User: The target is a thioredoxin family protein from Kurthia.

Target sequence: MKQPYFLIGPEDAPVTFEIFYNMSCPGSAIFYKDAKKLLPPLVQEGKAKVILYFYDKPREELLLGTLVHLSLQYDQPEKSLRIIDDLFETQEEWLHLTQHELKDLLVSKYDLEQEEIEENTEISLAVTAEAIKRGVKSVPTLFINGEKCTFKERRIYRELPKYVEEAIHTHI

Starting minibinder: MIDVKLIKTEEGLVKYAREQFKEVFKKTGNALMAHLASIYLIFKRHGLDYSEAERKMAKRVFYN

A model of the two together, with the target as the first chain:
């Protein structure tokens, strides 16, 4: 089995951001867009790497996200990251599709396979086991250098800039 | 970060969940539902509480 995650940046970067997402989660889409504004400069400077885990909780409202996760090509990470970008940007457009309509979109727009990828079920099981082991109960959830970021009752993505700044100062 | 080698310590559970995937898929013809059933087994083994919606979905998958 290949790595059960997508990696952005150098493997030896001193700061590791680990983020548990679900593609059909509105909070995940917002967090992803904020992270995409804040993290790339750190990645380009070699200071950080970003690890994306796609977490399949067995919830009816997350079924479309699971269909996406089972279609992503982990052996083509650059293509898959571009698809992840676009799907989070257009989430409101595809969240209301049927499973059949979403599958047709994935094939026609992104040239993904009609059949779900069997190896991705193994990846999903591994991510689920890791999420449970580390106490991940909701998405999105952020870890910085192995430490889970604890937020008050406010939205997690509004505090992201503070956590990014703290991580840099702690490791410089 | 998930260490690929440490995933092997959970291999028995993942293997069991994979076998359940095959059984549910054979019965239903639905890969998505079969996968969610295998995820439910991992949650159940860890004694995690689920919402009523998650339990209802898992019952449909396991009991037809």
């Amino acid at each position: 089995m290949k790595q059960p995650y997508f990696l952005i940046g150098p493997e030896d970067a001193p700061v590791t951001f680990e983020i548990f997402y679900n593609m059909s989660c509105p909070g995940s889409a917002i967090f992803y867009k904020d992270a995409k504004k804040l993290l790339p400069p750190l990645v380009q400077e070699g200071k950080a790497k970003v690890i994306l885990y796609f977490y399949d909780k067995p919830r009816e409202e997350l079924l479309l996200g699971t269909l996406v996760h089972l279609s992503l090509q982990y052996d083509q990470p650059e293509k898959s990251l571009r698809i992840i970008d676009d799907l989070f940007e257009t989430q409101e457009e595809w969240l209301h599709l049927t499973q059949h309509e979403l599958k047709d979109l994935l094939v026609s727009k992104y040239d993904l396979e009609q059949e779900e990828i069997e190896e991705n079920t193994e990846i999903s099981l591994a991510v689920t086991a890791e999420a449970i082991k580390r106490g991940v109960k909701s998405v999105p959830t952020l870890f910085i250098n192995g430490e889970k970021c604890t937020f008050k009752e406010r939205r997690i993505y509004r505090e992201l800039p503070k956590y990014v700044e703290e991580a840099i100062h702690t490791h410089i | 970060m998930i260490d690929v080698k440490l995933i092997k310590t959970e291999e028995g559970l993942v293997k069991y969940a994979r076998e359940q995937f095959k059984e549910v898929f054979k019965k239903t013809g639905n890969a998505l539902m079969a996968h969610l059933a295998s995820i439910y087994l991992i949650f159940k083994r860890h004694g995690l509480d689920y919402s009523e919606a998650e339990r209802k979905m898992a019952k449909r998958v396991f009991y037809n």

Model: All structures and outcomes here are computed predictions, untested by experiment.

User: What happens with binder Arg18 to Gln, Leu32 to Val and Ile39 to Trp?

Model: The starting binder cannot be placed reliably on the target, so its contacts are unknown. Predicted binding is reduced. The mutant's placement is also uncertain, leaving no structural explanation, and the start remains the baseline.

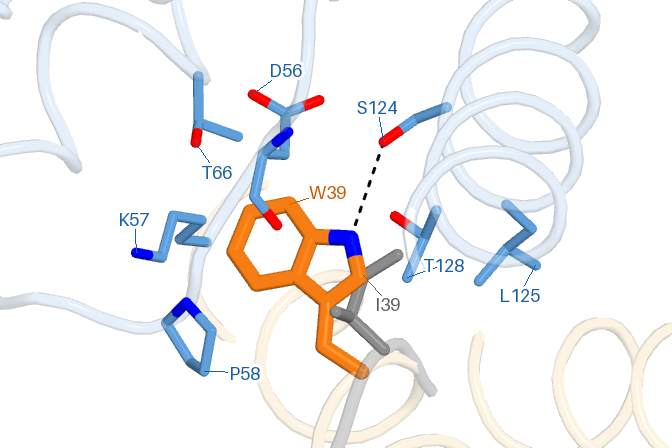
Binder Ile39 to Trp, with the old side chain gray, the new one orange, and target residues, including Pro58 and Leu125, blue. Dashes in these pictures mark polar contacts in a single prediction; only those that persist from model to model count as bonds in the text.

User: What about Ser38 to Met?

Model: Ser38, in helix 2, has no contacts that can be trusted. Predicted affinity increases greatly. Met38 rests against target Leu125, probably supplying a hydrophobic anchor that serine is too short and polar to offer. This mutant becomes the baseline.

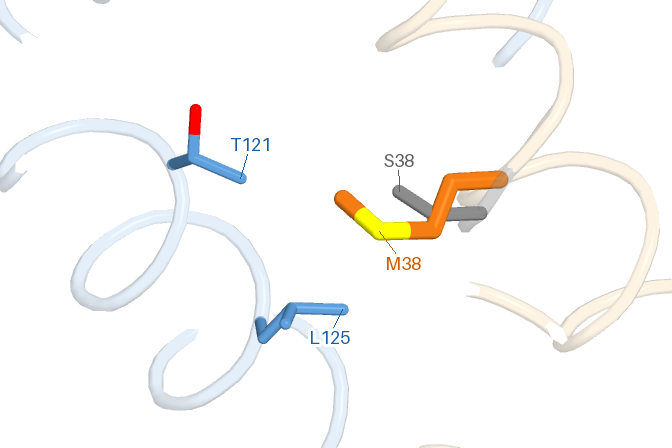
Ser38 to Met beside target Thr121 and Leu125.

User: And Ala53 to Pro?

Model: Ala53, in helix 3, lies against target Arg59. Predicted binding is essentially unchanged. Proline keeps that contact and apparently adds little, so it is not adopted here.

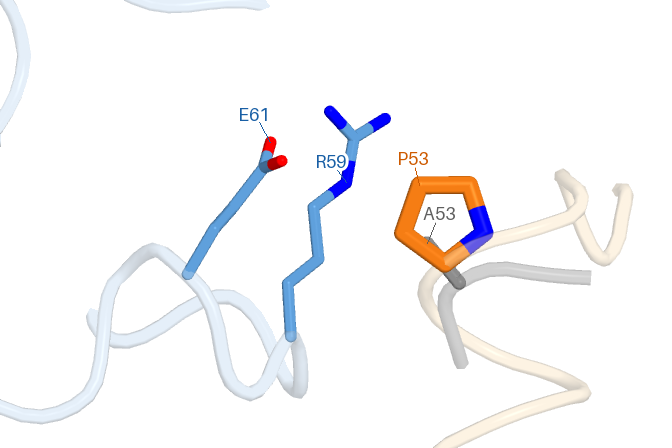
Ala53 to Pro with target Arg59 and Glu61.

User: What do Phe21 to Lys and Glu54 to Ile do?

Model: Phe21, in helix 1, has no lasting contact, while Glu54, in helix 3, touches target Pro58 and forms a salt bridge with Arg59. The pair is computed to be favorable and joins the baseline. Lys21 forms a salt bridge with target Glu116 and a hydrogen bond to Thr121, while Ile54 only grazes Pro58. Binder Arg18 also pairs with target Glu118. These polar links may outweigh the lost bridge, though neither substitution is tested alone.

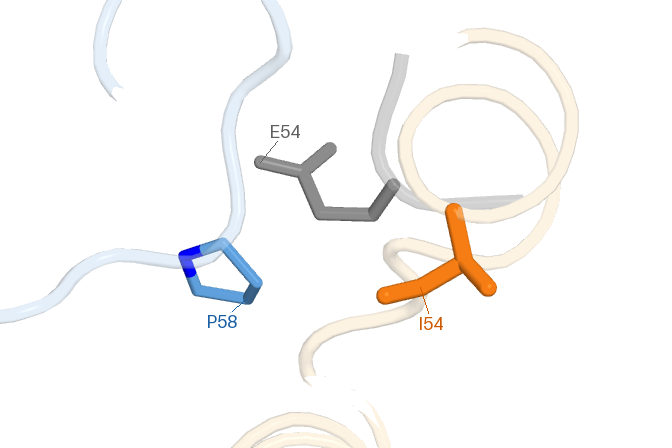
Glu54 to Ile near target Pro58, with the old binder overlaid on the new pose.

User: How about Leu36 to Ile, His46 to Met and Tyr50 to Gln?

Model: In helix 2, Leu36 touches target Pro58 and Thr66, and His46 touches Ile132. Binder loop residue Tyr50 meets target Pro58 and Arg59. Predicted affinity decreases, so the baseline stays. Ile36 and Met46 retain their partners, but Gln50 disengages, suggesting that losing the aromatic ring contributes.

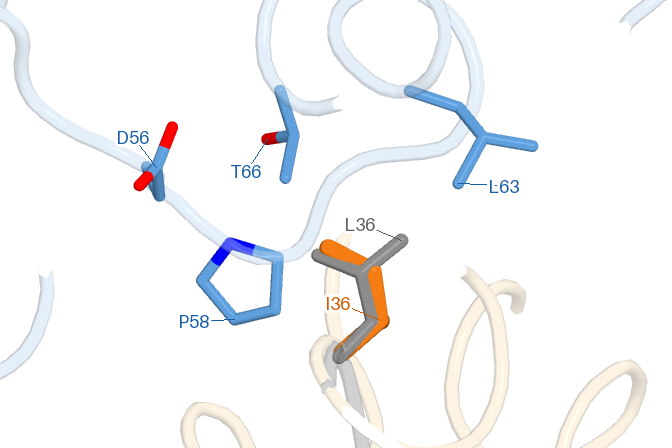
Leu36 to Ile with target Pro58, Leu63 and Thr66.

User: What follows from Arg18 to Val with Ala53 to Leu?

Model: Arg18, in helix 1, bridges to target Glu118, and Ala53 now only brushes target Pro58, Arg59 and Glu60. Predicted binding is sharply reduced, and neither substitution is kept. Both new side chains make only glancing contact. Valine cannot form the salt bridge, a plausible cost, although the bulkier Leu53 may also matter.

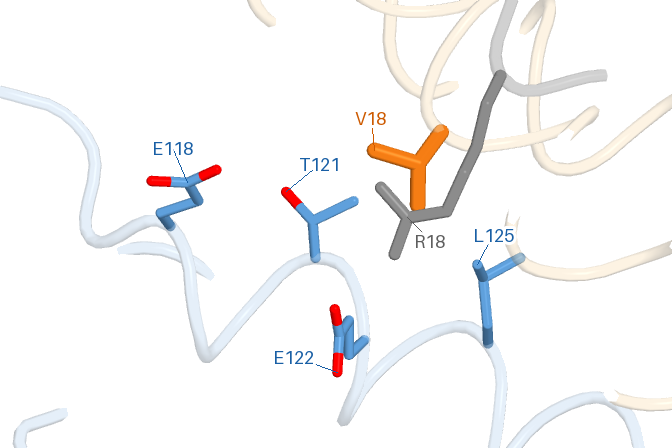
Arg18 to Val with target Glu118, Glu122 and Leu125.

User: And Leu36 to Ser with His46 to Phe?

Model: Leu36 sits against target Pro58 and Thr66, and His46 against target Ile132. This mutant is computed to be strongly unfavorable and is dropped. Phe46 keeps its partner, but Ser36 scarcely reaches the target, and binder Ile42 loses its packing. Serine may be too small to fill the space.

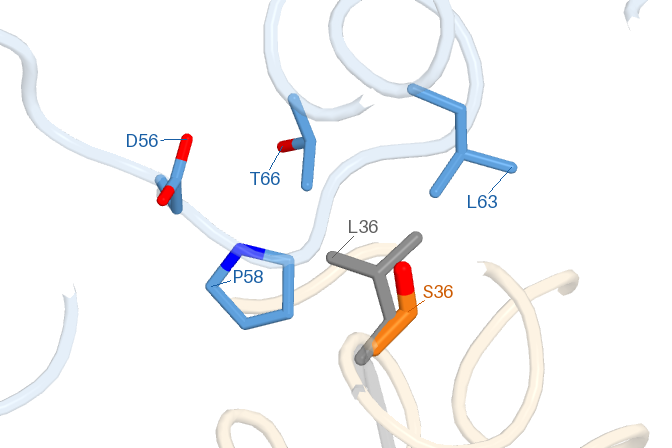
Leu36 to Ser with target Pro58, Leu63 and Thr66.

User: What about Lys21 to Phe, Ile39 to Tyr and Lys56 to His?

Model: Lys21 engages target Glu116 and Thr121. Ile39, in helix 2, skims target Asp56, Pro58, Ser124, Leu125 and Thr128, and Lys56, in helix 3, touches target Glu60. Predicted affinity decreases steeply, so the baseline holds. Tyr39 packs more closely and adds hydrogen bonds, but Phe21 loses the salt bridge and His56 disengages. Lost charge pairing or crowding by tyrosine could be responsible.

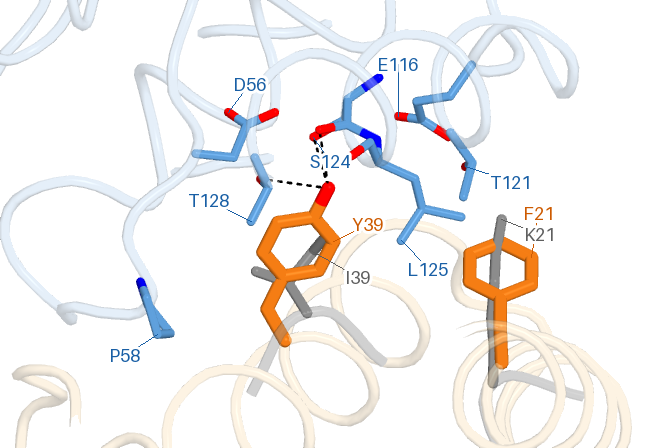
Ile39 to Tyr and Lys21 to Phe with target Pro58, Glu116, Thr121 and Ser124.

User: How do Arg18 to Lys, Met33 to Ile and Ala53 to Pro fare?

Model: Arg18 pairs with target Glu118, Met33 in helix 2 grazes target Leu63, and Ala53 brushes the target's Pro58 to Glu60 stretch. Predicted binding is improved, and all three enter the baseline. Lys18 bridges to target Glu122 and lies on Leu125, Ile33 has no stable contact, and Pro53 meets target Glu60. Binder Ser51 gains a backbone hydrogen bond with target Pro58. The binder may sit more snugly, but no single substitution can be credited.

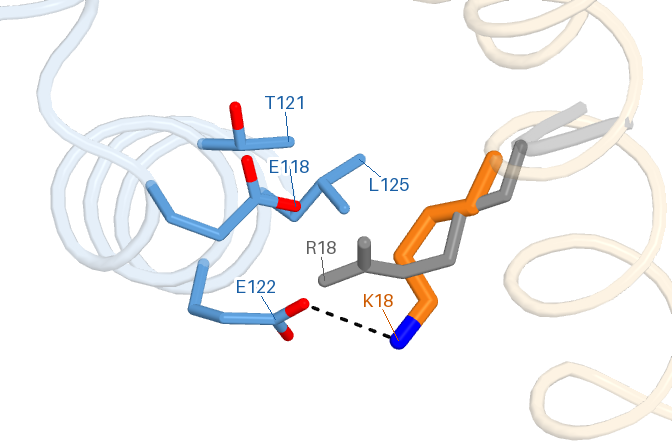
Arg18 to Lys with target Glu118, Glu122 and Leu125.

User: What does Leu48 to Tyr do?

Model: Leu48, in a loop, rests on target Ile132. The substitution is computed to be unfavorable, so leucine stays. Tyr48 makes no lasting contact, perhaps because its large, rigid ring fits this hydrophobic spot poorly.

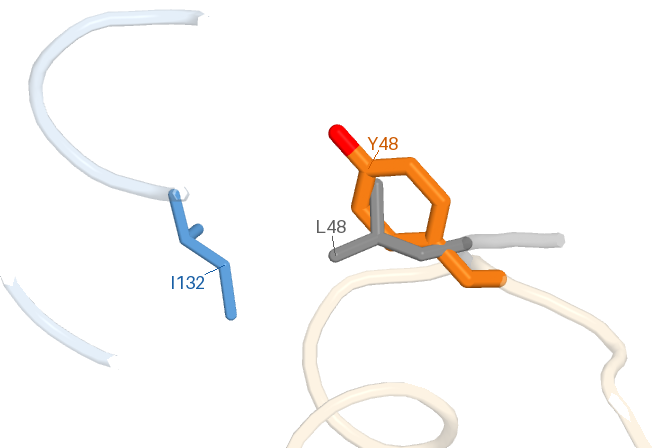
Leu48 to Tyr with target Ile132.

User: And Ser51 to Asp?

Model: Ser51, in the same loop, hydrogen bonds with target Pro58 and Glu60 and touches Arg59. Predicted binding is about the same, and serine stays. Asp51 retains the contact with target Arg59 and the bond to the Glu60 backbone, which may suffice.

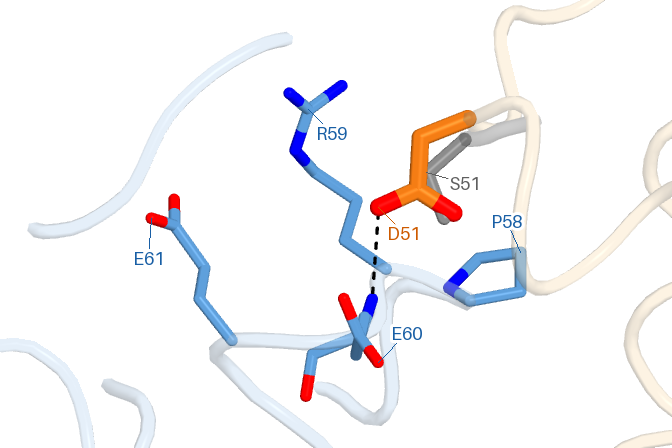
Ser51 to Asp with target Pro58, Arg59 and Glu60.

User: What about Leu36 to Gln?

Model: Leu36 now contacts target Leu63 and Thr66. The substitution is computed to be roughly neutral and is not kept. Gln36 still lies against Leu63 and hydrogen bonds to Thr66, suggesting that reach matters more here than strict hydrophobicity.

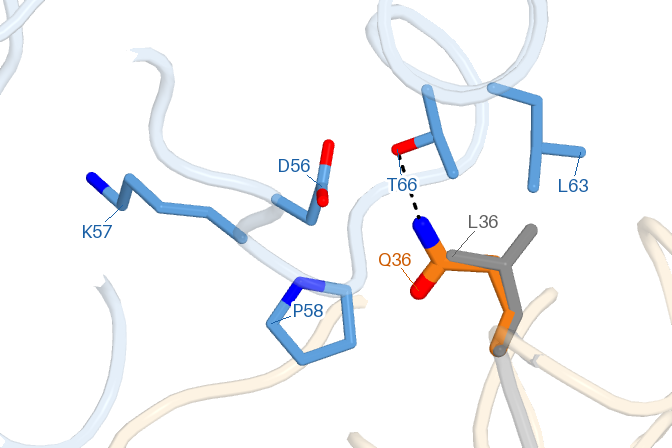
Leu36 to Gln with target Leu63 and Thr66.

User: What happens with Met38 to Gln and Ser51 to Tyr?

Model: Met38 covers target Thr121 and Leu125, while Ser51 bonds with target Pro58 and Glu60. Predicted affinity decreases, and both are discarded. Gln38 keeps only Leu125, and Tyr51 touches target Arg59 without hydrogen bonds. Binder Lys18 and Lys21 also lose their salt bridges, so added polarity at 38 or bulk at 51 may shift the binder.

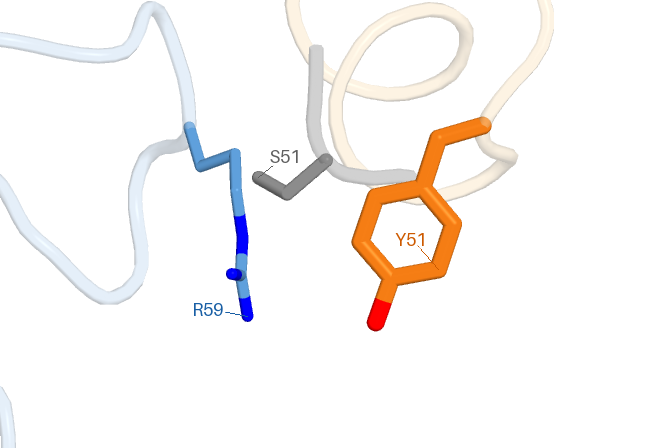
Ser51 to Tyr near target Arg59, with the old binder overlaid on the new pose.

User: And Ile42 to Val?

Model: Ile42, in helix 2, lightly touches target Leu125, Thr128 and Ile132. Predicted affinity holds about steady, and the baseline stays. Valine makes the same light contacts, so the extra carbon seems dispensable.

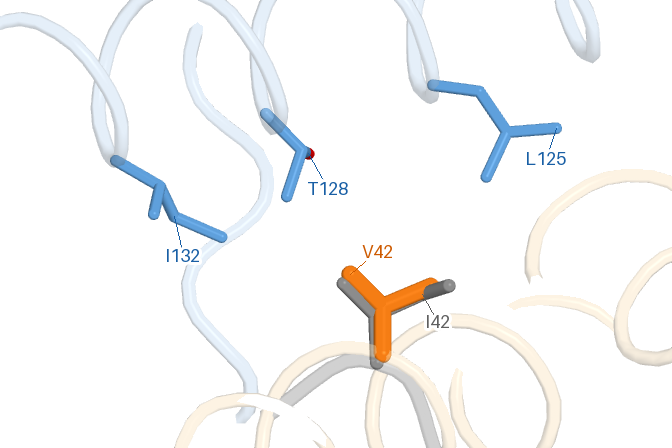
Ile42 to Val with target Leu125, Thr128 and Ile132.

User: How about Asn30 to Asp with Phe43 to Asp?

Model: Loop residue Asn30 hydrogen bonds to target Gln99, and Phe43, in helix 2, nestles against target Tyr55, Lys57 and Pro58. Predicted binding is reduced, so neither is kept. Asp30 preserves its bond, but Asp43 reaches only Pro58. Replacing a broad aromatic surface with a small charged group is the likelier cost.

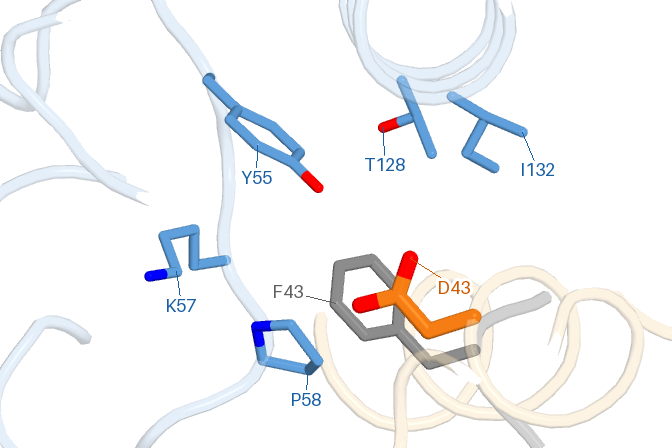
Phe43 to Asp with target Tyr55, Lys57 and Pro58.

User: What do Ala31 to Ser and His35 to Arg do?

Model: Both sit in helix 2. Ala31 grazes target Glu116, while His35 touches target Leu70 and Thr121 and hydrogen bonds to Ser124. Predicted binding is practically unchanged, and the baseline stands. Ser31 meets Glu116, and Arg35 forms salt bridges with target Asp56 and Glu116. The cost of burying charge, or the lost bond from binder Asn30, may offset these gains.

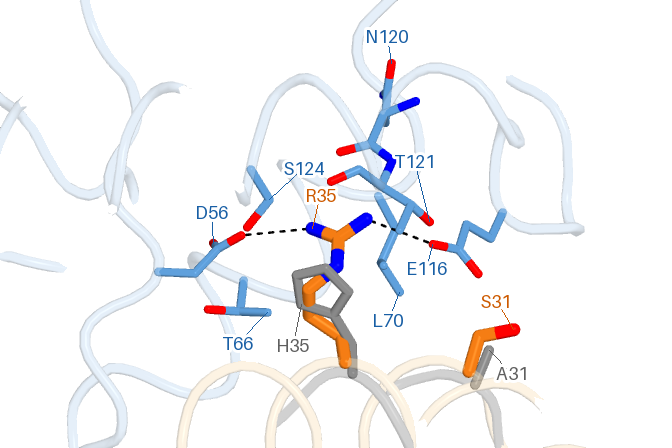
His35 to Arg and Ala31 to Ser with target Asp56, Leu70 and Glu116.

User: And His35 to Tyr, Ile39 to Phe and Phe43 to Leu?

Model: His35 contacts target Leu70, Thr121 and Ser124. Ile39 and Phe43 share target Pro58, with Phe43 also reaching Tyr55 and Lys57. The combination is computed to be highly unfavorable and is dropped. Tyr35 bonds to Thr121 instead of Ser124, Phe39 spreads across more of the target, and Leu43 trades Tyr55 and Lys57 for target Ile132. Larger rings at 35 and 39 may wedge the partners apart, though the effects cannot be separated.

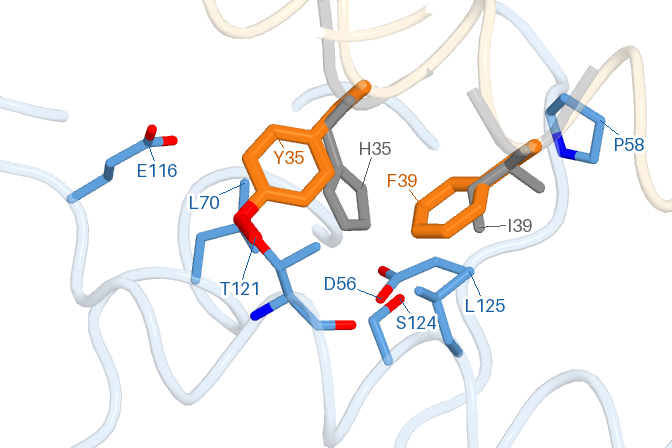
His35 to Tyr and Ile39 to Phe with target Pro58, Leu70, Thr121 and Ser124.

User: What about Val14 to Ile, Ile33 to Glu and Leu36 to Ile?

Model: Val14, in helix 1, brushes target Leu125, Ile33 has no stable partner, and Leu36 meets target Leu63 and Thr66. Predicted affinity stays about level, so none is adopted. Ile14 settles against Leu125, Glu33 remains unengaged, and Ile36 adds target Pro58. The two substitutions at the interface are conservative, which may explain the tolerance.

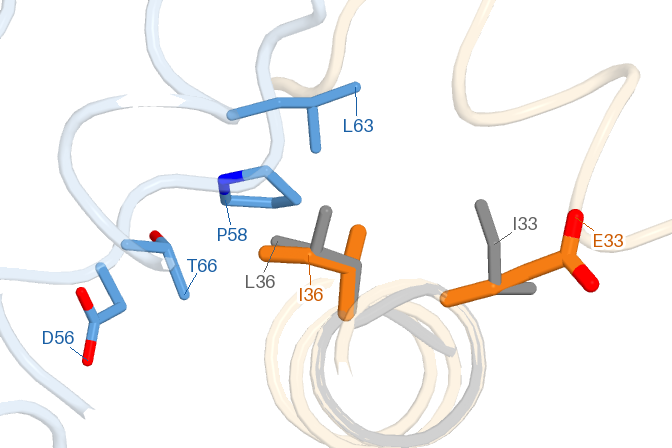
Leu36 to Ile and Ile33 to Glu with target Pro58, Leu63 and Thr66.

User: Which design ranks highest, and what does this target want?

Model: The best carries Arg18 to Lys, Phe21 to Lys, Met33 to Ile, Ser38 to Met, Ala53 to Pro and Glu54 to Ile. Its interface is confidently modelled, and predicted binding is greatly improved over the start.

Its sequence: MIDVKLIKTEEGLVKYAKEQKKEVFKKTGNALIAHLAMIYLIFKRHGLDYSEPIRKMAKRVFYN

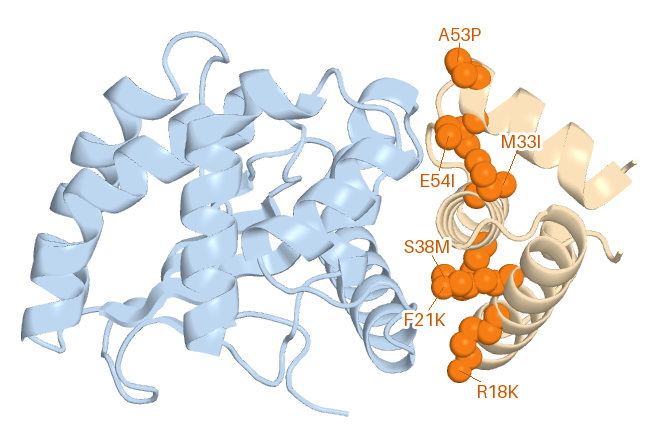
The final complex, with the target pale blue, the binder pale orange and side chains differing from the start as orange spheres.

The predictions favor a long hydrophobic side chain at binder position 38 against target Leu125, the clearest single gain. They also favor nonpolar packing by Leu48 on target Ile132 and, less certainly, by aromatic Phe43 and Tyr50 around target Pro58. Positive charges at binder positions 18 and 21 suit the target's Glu122 and Glu116, and a small hydrogen-bonding residue at 51 suits the target backbone near Glu60. Binder position 36 accepts Leu, Ile or Gln, and 35 accepts His or Arg.

They disfavor tyrosine at 48. Mutants with an aromatic residue at 39, serine at 36, tyrosine at 51, or a lost positive charge at 18 or 21 also rank lower, though always with other substitutions present. Extra contacts alone do not ensure higher predicted affinity.